# Fitting a nanobody to a cyanovirin-N domain

How can a binder grip a surface where greasy isoleucines alternate with charged side chains? This site on an Aspergillus cyanovirin-N domain-containing protein poses that problem: a strand carrying isoleucines and arginines runs into a loop with another isoleucine and an aspartate, near a short histidine-bearing helix.

Target sequence: MALHKTCEHLQIIRRIDTTDLVADARNSSGRRIPNKIRLDDHIGAKDGRLVWGGQNFTHSAGQVFLEQTEHGAIMCAEMNKDGGSANRQELNLSDKIVNFDGQLRVV

Starting nanobody: QVQLVESGGGLVQAGGSLRLSCAASGSDSIFDAMGWYRQAPGKQREVVATSTIGKPTKYADSVKGRFTISRDNDKNTVDLQMNNLKPEDTADYYCRAALYINEWSYNVYWGQGTQVTVSS

In silico complex, binder last:
Amino acid sequence: MALHKTCEHLQIIRRIDTTDLVADARNSSGRRIPNKIRLDDHIGAKDGRLVWGGQNFTHSAGQVFLEQTEHGAIMCAEMNKDGGSANRQELNLSDKIVNFDGQLRVV
Amino acid sequence: QVQLVESGGGLVQAGGSLRLSCAASGSDSIFDAMGWYRQAPGKQREVVATSTIGKPTKYADSVKGRFTISRDNDKNTVDLQMNNLKPEDTADYYCRAALYINEWSYNVYWGQGTQVTVSS
């Protein structure tokens, strides 16, 4: 089931060195199940770009926020790059995070 | 507007010492955390040392006993004394400050970085 279509209260929680995704994910019985994913376990930074399969992207991130669209839940981050430049990066969380019967999993 | 300015980087022989300094301007608030991060070419940025109000100072395992972070809240500065430097410490070093906003967010500010090169 699609992340952005089957979850309520979908939001990012940014701490100093970590970023979590939290949501109430709908299961097959219609119940809403609380979920939390440590995004830093699945997303990294390479040359100022967000990449799936990496780690600890928050260690290079300035501001981080979530933009919900009809095509997905888009994580937007200001990524700090070598030489002090910063550039905006976007990663569609709905591409890799799926709701399996009320449990969010990175696929 | 908050600005962080690093200084003190350079070229040093292995076994040598450097002191990095970071000054924050543009805020009257005391930051909840100030610290140092580093990034070597082709690697992910990593935490080196962090001073957080109300918590023990945190160091990366690779620098414990060699690096010392110190913080002056009156001057809004954070320094990193780096002793017994190794070639593996070669990296761009970044100052970071974090300001608590609410239970969901911090404002995080980065400096532009200062290069440290440790020759063997």

All structures and binding outcomes here are computed, and none has been tested experimentally. Residues are numbered sequentially along each chain, without an antibody numbering scheme. Each variant edits the nanobody and is compared with the best design so far; its edits are dropped unless noted.

## Variant 1

In the binder's CDR3 loop, Ala98 rests against target Ile16, while Trp104 covers target Gln11 and Ile13 and pairs backbones with Arg14. Is predicted binding gained or reduced with Ala98 to Leu and Trp104 to Tyr?

Gained, by a wide margin, and both edits carry forward. The new residues keep the same partners, and binder Tyr106 gains a backbone hydrogen bond to target Gln63. Leucine may fill the space beside Ile16 better, but neither edit can be credited alone.

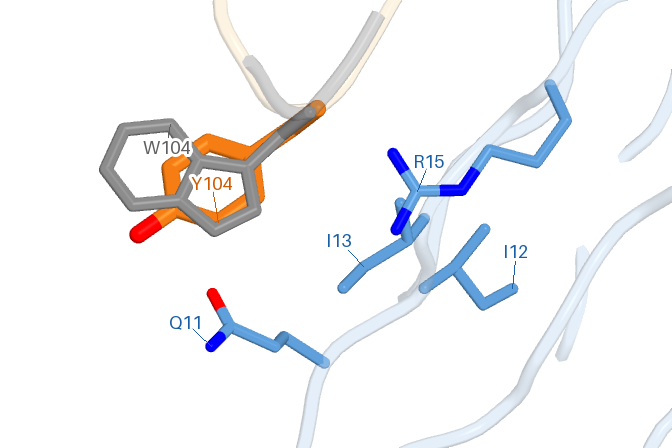
Trp104 to Tyr near target Gln11, Ile12, Ile13 and Arg15, with the old side chain gray, the new one orange and target residues blue. Dashes in these pictures mark polar contacts in a single prediction; the text goes by what most predictions agree on, which may be fewer bonds.

## Variant 2

Glu103 in CDR3 only grazes target Ile13 and Arg15. Does Glu103 to Leu improve predicted binding?

No, it makes it worse. Leucine finds no lasting partner, and binder Tyr104 loses target Gln11. The acid may have been useful near this arginine-rich strand.

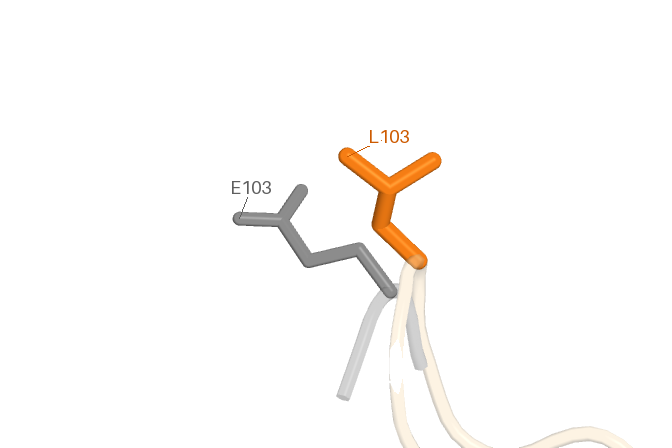
Glu103 to Leu, with no target residue close enough to draw.

## Variant 3

Within CDR3, Leu98 meets target Ile16 and Val108 meets target Gly62. Is modelled binding worse or better with Leu98 to Met and Val108 to Phe?

Far worse. No reliable binding arrangement emerges. A phenyl ring may crowd the surface at Gly62, though methionine could also be responsible.

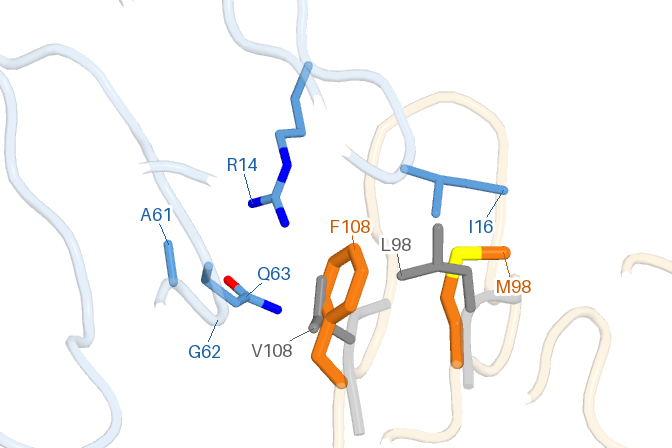
Leu98 to Met and Val108 to Phe near target Arg14, Ile16, Ala61, Gly62 and Gln63.

## Variant 4

Thr57 in CDR2 has no regular target partner; Tyr104 lies against target Gln11 and Ile13 and pairs backbones with Arg14. Are Thr57 to Pro and Tyr104 to Trp predicted to strengthen the binder's hold?

No, it gets much weaker, and the binder's placement becomes uncertain. Proline could distort CDR2, or tryptophan could fit the edited CDR3 poorly.

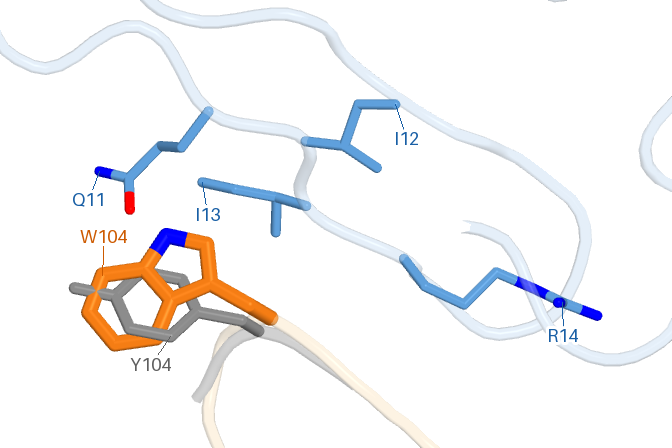
Tyr104 to Trp, overlaid on the earlier pose, near target Gln11, Ile12, Ile13 and Arg14.

## Variant 5

Tyr106 in CDR3 lies over target Arg15 and Ile16, and its backbone hydrogen-bonds to Gln63. Is computed binding gained or reduced with Tyr106 to Arg?

Sharply reduced, with no dependable docking. This lone edit removes a ring and brings positive charge near the target's arginines, both plausible costs.

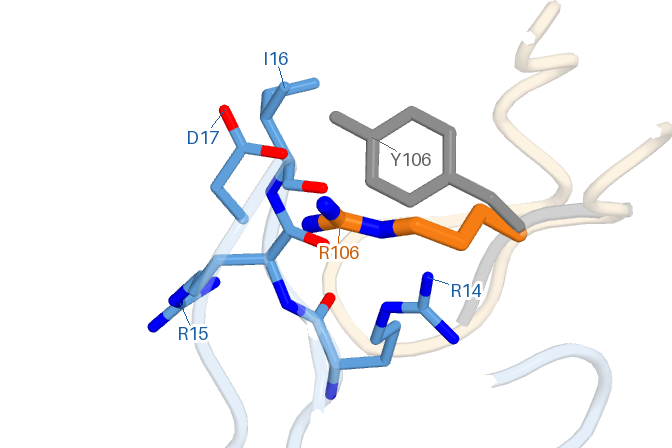
Tyr106 to Arg, overlaid on the earlier pose, near target Arg14, Arg15, Ile16 and Asp17.

## Variant 6

Neither Ile53 in CDR2 nor Tyr100 in CDR3 consistently touches the target. Do Ile53 to Leu and Tyr100 to Arg improve predicted binding?

Yes, and both carry forward. Neither new residue makes steady contact either. Binder Tyr37 now leans on target His59, while a few contacts elsewhere lapse, leaving the gain unexplained.

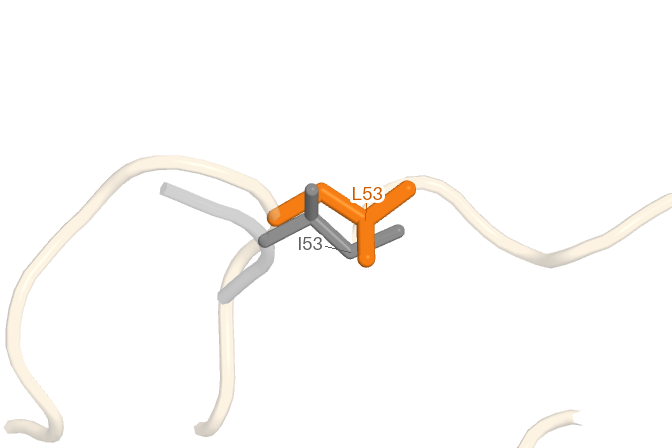
Ile53 to Leu, with no target residue within drawing range.

## Variant 7

Leu98 touches target Ile16; Tyr104 touches target Ile13 and pairs backbones with Arg14. Is predicted binding worse or better with Leu98 to Ala and Tyr104 to Trp?

Much worse, and the binder has no well-defined position. Undoing the first variant's edits reinforces their joint value without showing which matters more.

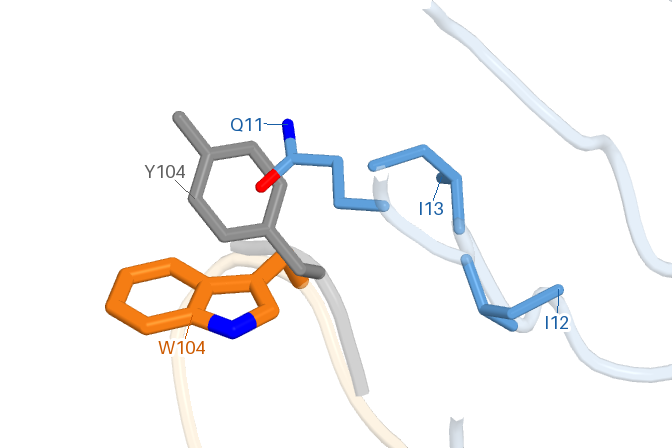
Tyr104 to Trp near target Gln11, Ile12 and Ile13.

## Variant 8

Tyr106 now spans target Arg14, Arg15 and Ile16, keeping its backbone bond to Gln63. Does Tyr106 to Arg strengthen the modelled hold in this setting?

No, it weakens greatly, again without a trustworthy pose. The repeat suggests that arginine is a poor substitute for a ring lying against other arginines.

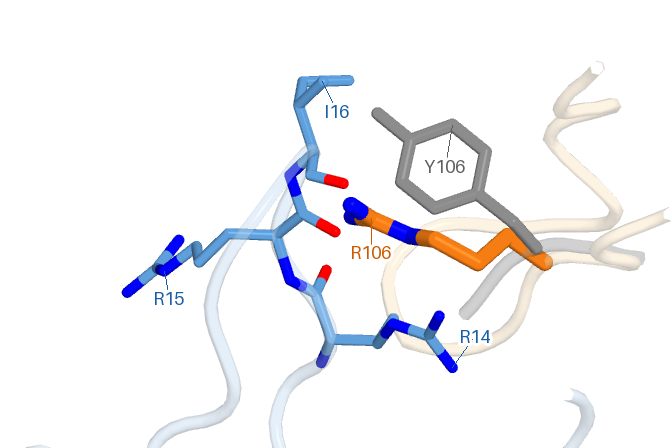
Tyr106 to Arg, overlaid on the earlier pose, near target Arg14, Arg15 and Ile16.

## Variant 9

Arg96 in CDR3 forms a salt bridge with target Asp17 and hydrogen-bonds to the Ile16 backbone, despite lying near positively charged Arg14. Asn107, also in CDR3, brushes target Gln63. Is predicted binding gained or reduced with Arg96 to Tyr and Asn107 to Val?

Greatly reduced; the complex cannot be modelled with confidence. A rigid ring probably cannot reproduce arginine's polar contacts, though valine may contribute.

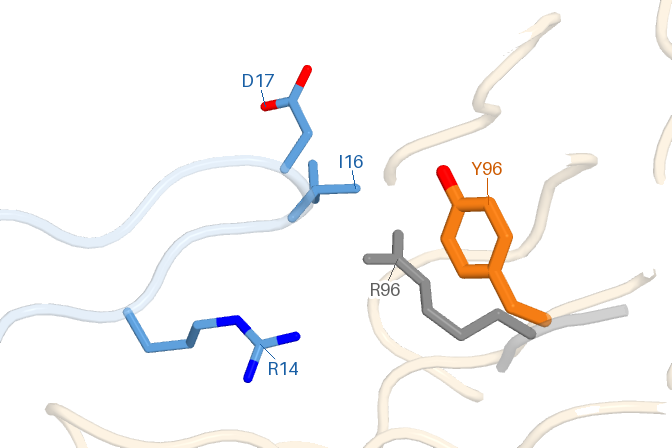
Arg96 to Tyr near target Arg14, Ile16 and Asp17.

## Variant 10

Thr57 still lacks a steady partner, and Tyr104 still meets target Ile13 and the Arg14 backbone. Do Thr57 to Pro and Tyr104 to Trp improve computed binding now?

No, they make it far worse, leaving the docking unresolved. Tryptophan at 104 recurs in poor variants, but always alongside another edit.

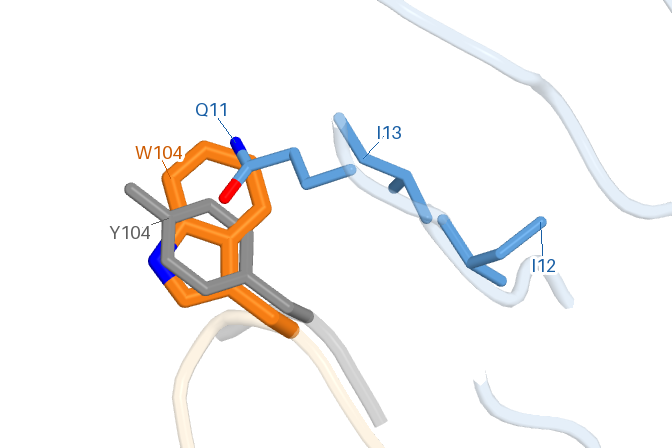
Tyr104 to Trp, overlaid on the earlier pose, near target Gln11, Ile12 and Ile13.

## Variant 11

Tyr104 sits on target Ile13 and pairs backbones with Arg14, while Val108 sits on target Gly62. Is predicted binding worse or better with Tyr104 to His and Val108 to Leu?

Far worse, and the binder shifts. Histidine keeps Ile13 but loses the backbone pairing, and leucine meets target Ser60, Ala61 and Asn80 instead. Binder Tyr37 loses its hydrogen bond to target Asp17. Extra bulk at 108 may displace the binder, though histidine's share is unknown.

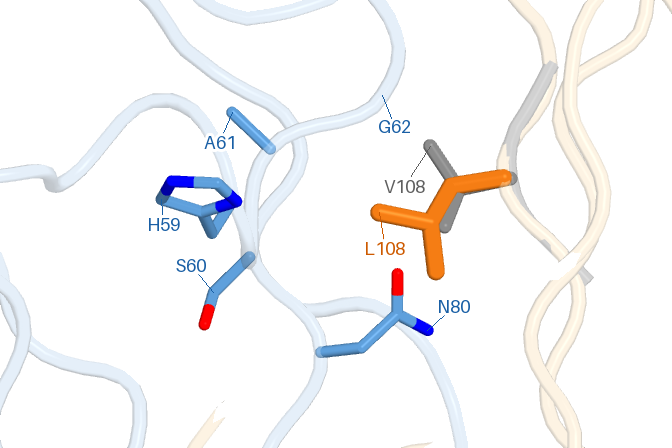
Val108 to Leu, with the old binder overlaid on the new pose, near target His59, Ser60, Ala61, Gly62 and Asn80.

## Variant 12

Arg96 bonds to target Asp17 and the Ile16 backbone; Tyr104 engages target Ile13 and Arg14. Are Arg96 to Thr and Tyr104 to His expected to strengthen the hold?

No, it becomes much weaker, with no convincing placement. Threonine is probably too short to reach arginine's partners, and histidine offers isoleucine a smaller, more polar ring.

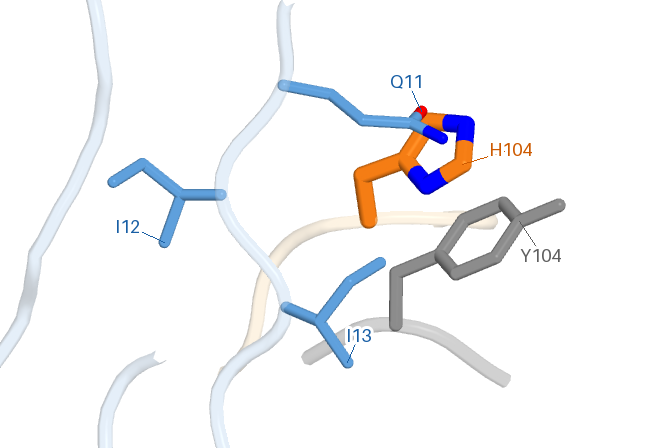
Tyr104 to His near target Gln11, Ile12 and Ile13.

## Variant 13

Arg96 makes its polar contacts with target Ile16 and Asp17, and Leu98 adjoins Ile16. Is modelled binding gained or reduced with Arg96 to Leu and Leu98 to Ile?

Reduced. Both new side chains touch Ile16, and Ile98 also reaches target Arg15. However, the hydrogen bond and salt bridge from 96 vanish, as does binder Tyr104's backbone pairing. Added hydrophobic contact apparently fails to compensate.

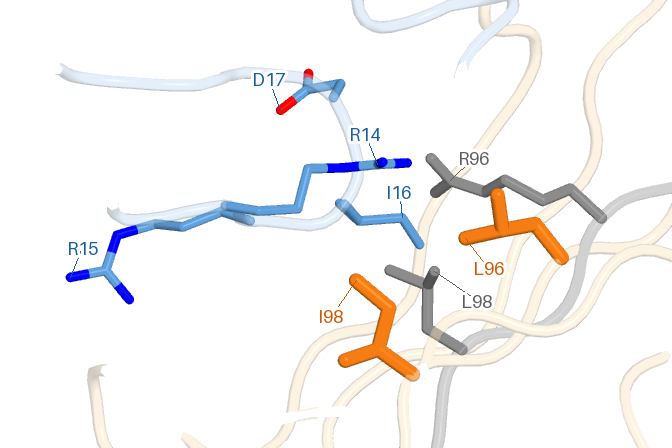
Arg96 to Leu and Leu98 to Ile near target Arg14, Arg15, Ile16 and Asp17.

## Variant 14

Asn107 makes only glancing contact with target Gln63. Does Asn107 to Ser improve predicted binding?

No, it is roughly neutral, and asparagine stays. Serine skims Gln63 too, suggesting that either small polar residue suits this marginal position.

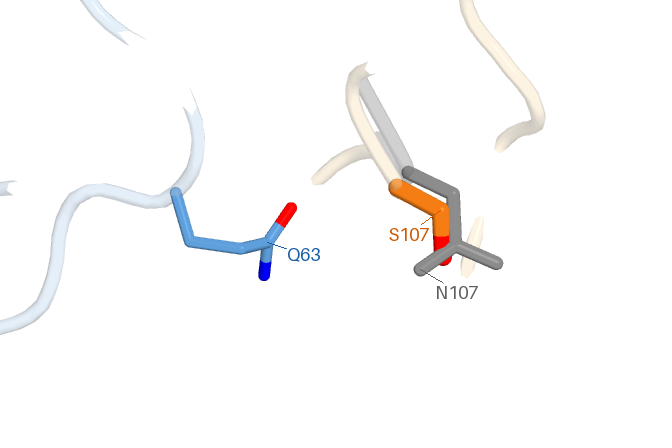
Asn107 to Ser beside target Gln63.

## Variant 15

Arg96 bonds to target Ile16 and Asp17, while Tyr106 covers target Arg14 through Ile16 and bonds to Gln63. Is computed binding worse or better with Arg96 to Leu and Tyr106 to His?

Far worse. Leucine again offers only nonpolar contact with Ile16, and histidine scarcely reaches Arg14 and Gln63. This drop exceeds that of the other Leu96 variant, hinting that the smaller ring adds a cost.

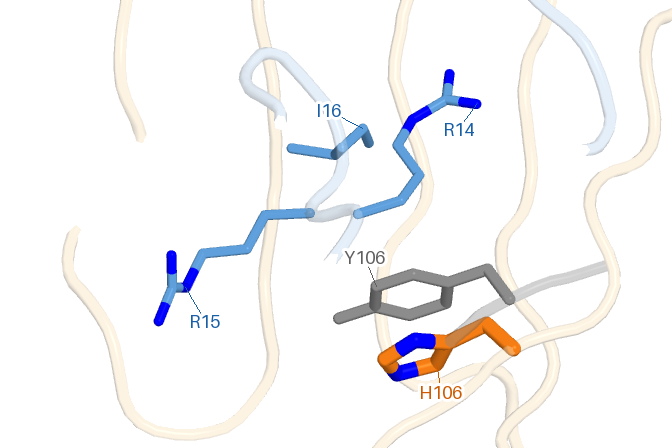
Tyr106 to His near target Arg14, Arg15 and Ile16.

## Variant 16

Arg96 pairs with target Asp17 and donates a hydrogen bond to the Ile16 backbone, close to Arg14. Does Arg96 to Lys strengthen the predicted hold?

Yes, and the edit carries forward. Lysine gives up the salt bridge and remains near Arg14, but lies against Ile16 and hydrogen-bonds to the backbones of target Ile16, Thr58 and Ala61. Its compact charged tip seems to suit this cluster of carbonyl oxygens, tying the target's loop and helix to one binder residue.

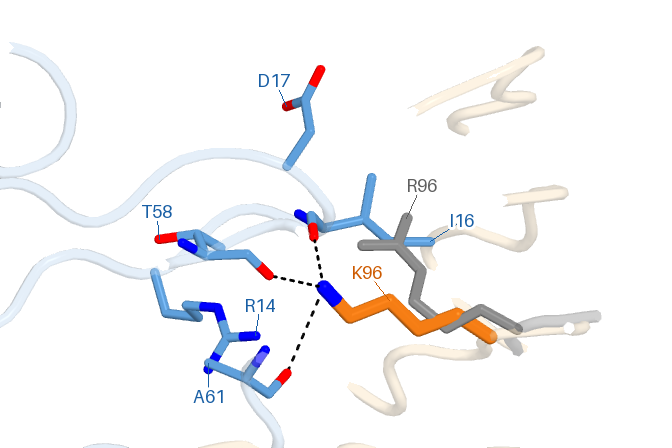
Arg96 to Lys near target Arg14, Ile16, Asp17, Thr58 and Ala61.

## Variant 17

Gly35 in CDR1 lightly touches target Ile16, as Asn107 does target Gln63. Is predicted binding gained or reduced with Gly35 to Asn and Asn107 to Asp?

Heavily reduced, and no clear pose results. A side chain at 35 might crowd Ile16, or the new charge at 107 might be unwelcome.

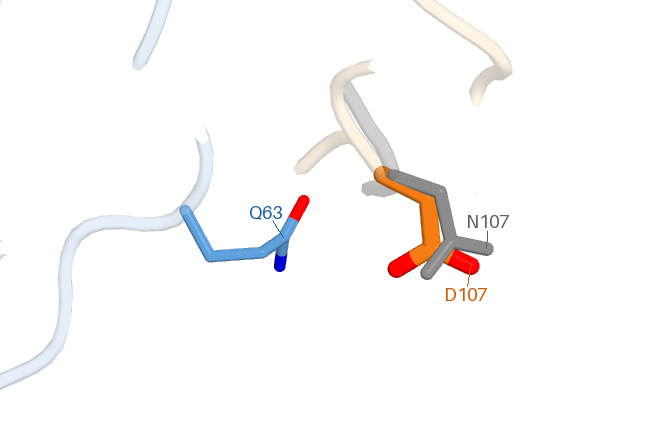
Asn107 to Asp, overlaid on the earlier pose, beside target Gln63.

## Variant 18

Thr50 in CDR2 now touches target Ile16. Tyr106 lies against target Arg14 and Gln63, hydrogen-bonding to both and to the Val64 backbone. Do Thr50 to Phe and Tyr106 to Trp improve modelled binding?

No, they make it much worse, and the binder's location becomes doubtful. Both edits add bulk where space may be tight, and tryptophan lacks tyrosine's hydroxyl.

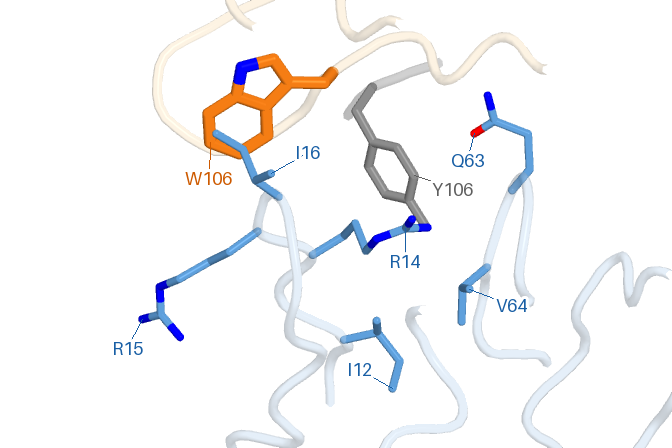
Tyr106 to Trp near target Ile12, Arg14, Arg15, Ile16, Gln63 and Val64.

## What this target wants

Variant 16 is the best overall, predicted to bind far better than the start through a confidently modelled interface. It carries Leu53, Lys96, Leu98, Arg100 and Tyr104.

Final nanobody: QVQLVESGGGLVQAGGSLRLSCAASGSDSIFDAMGWYRQAPGKQREVVATSTLGKPTKYADSVKGRFTISRDNDKNTVDLQMNNLKPEDTADYYCKALLRINEYSYNVYWGQGTQVTVSS

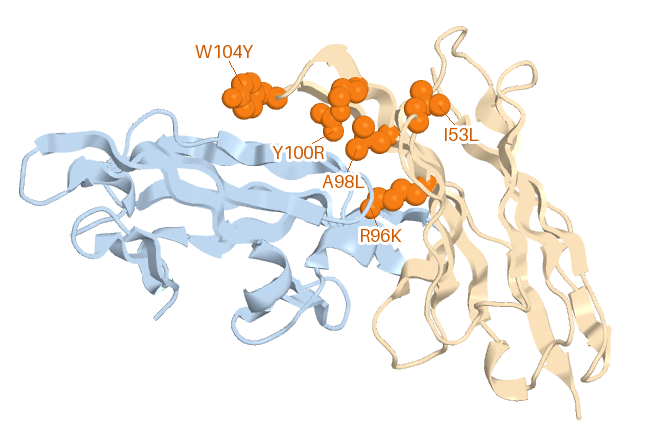
The final complex, with the target pale blue, the binder pale orange and side chains that differ from the start as orange spheres.

The predictions favor surrounding target Ile16 with modest side chains, here binder Ala33, Thr50 and Leu98. At 96 they favor a long, positively charged hydrogen-bond donor, with lysine's backbone contacts preferred over arginine's salt bridge.

They also favor tyrosine at 104 against target Gln11 and Ile13, tyrosine at 106 against target Arg14 and Gln63, and compact valine at 108 over target Gly62. The binder's unedited framework residues Tyr37, Arg45, Val47 and Trp110 surround target His59.

The clearest edits to avoid, each tested alone, are arginine at 106 and leucine at 103. Uncharged residues at 96, tryptophan or histidine at 104 or 106, and extra bulk at 35, 50 or 108 also fare poorly in the predictions, but only paired edits support those warnings.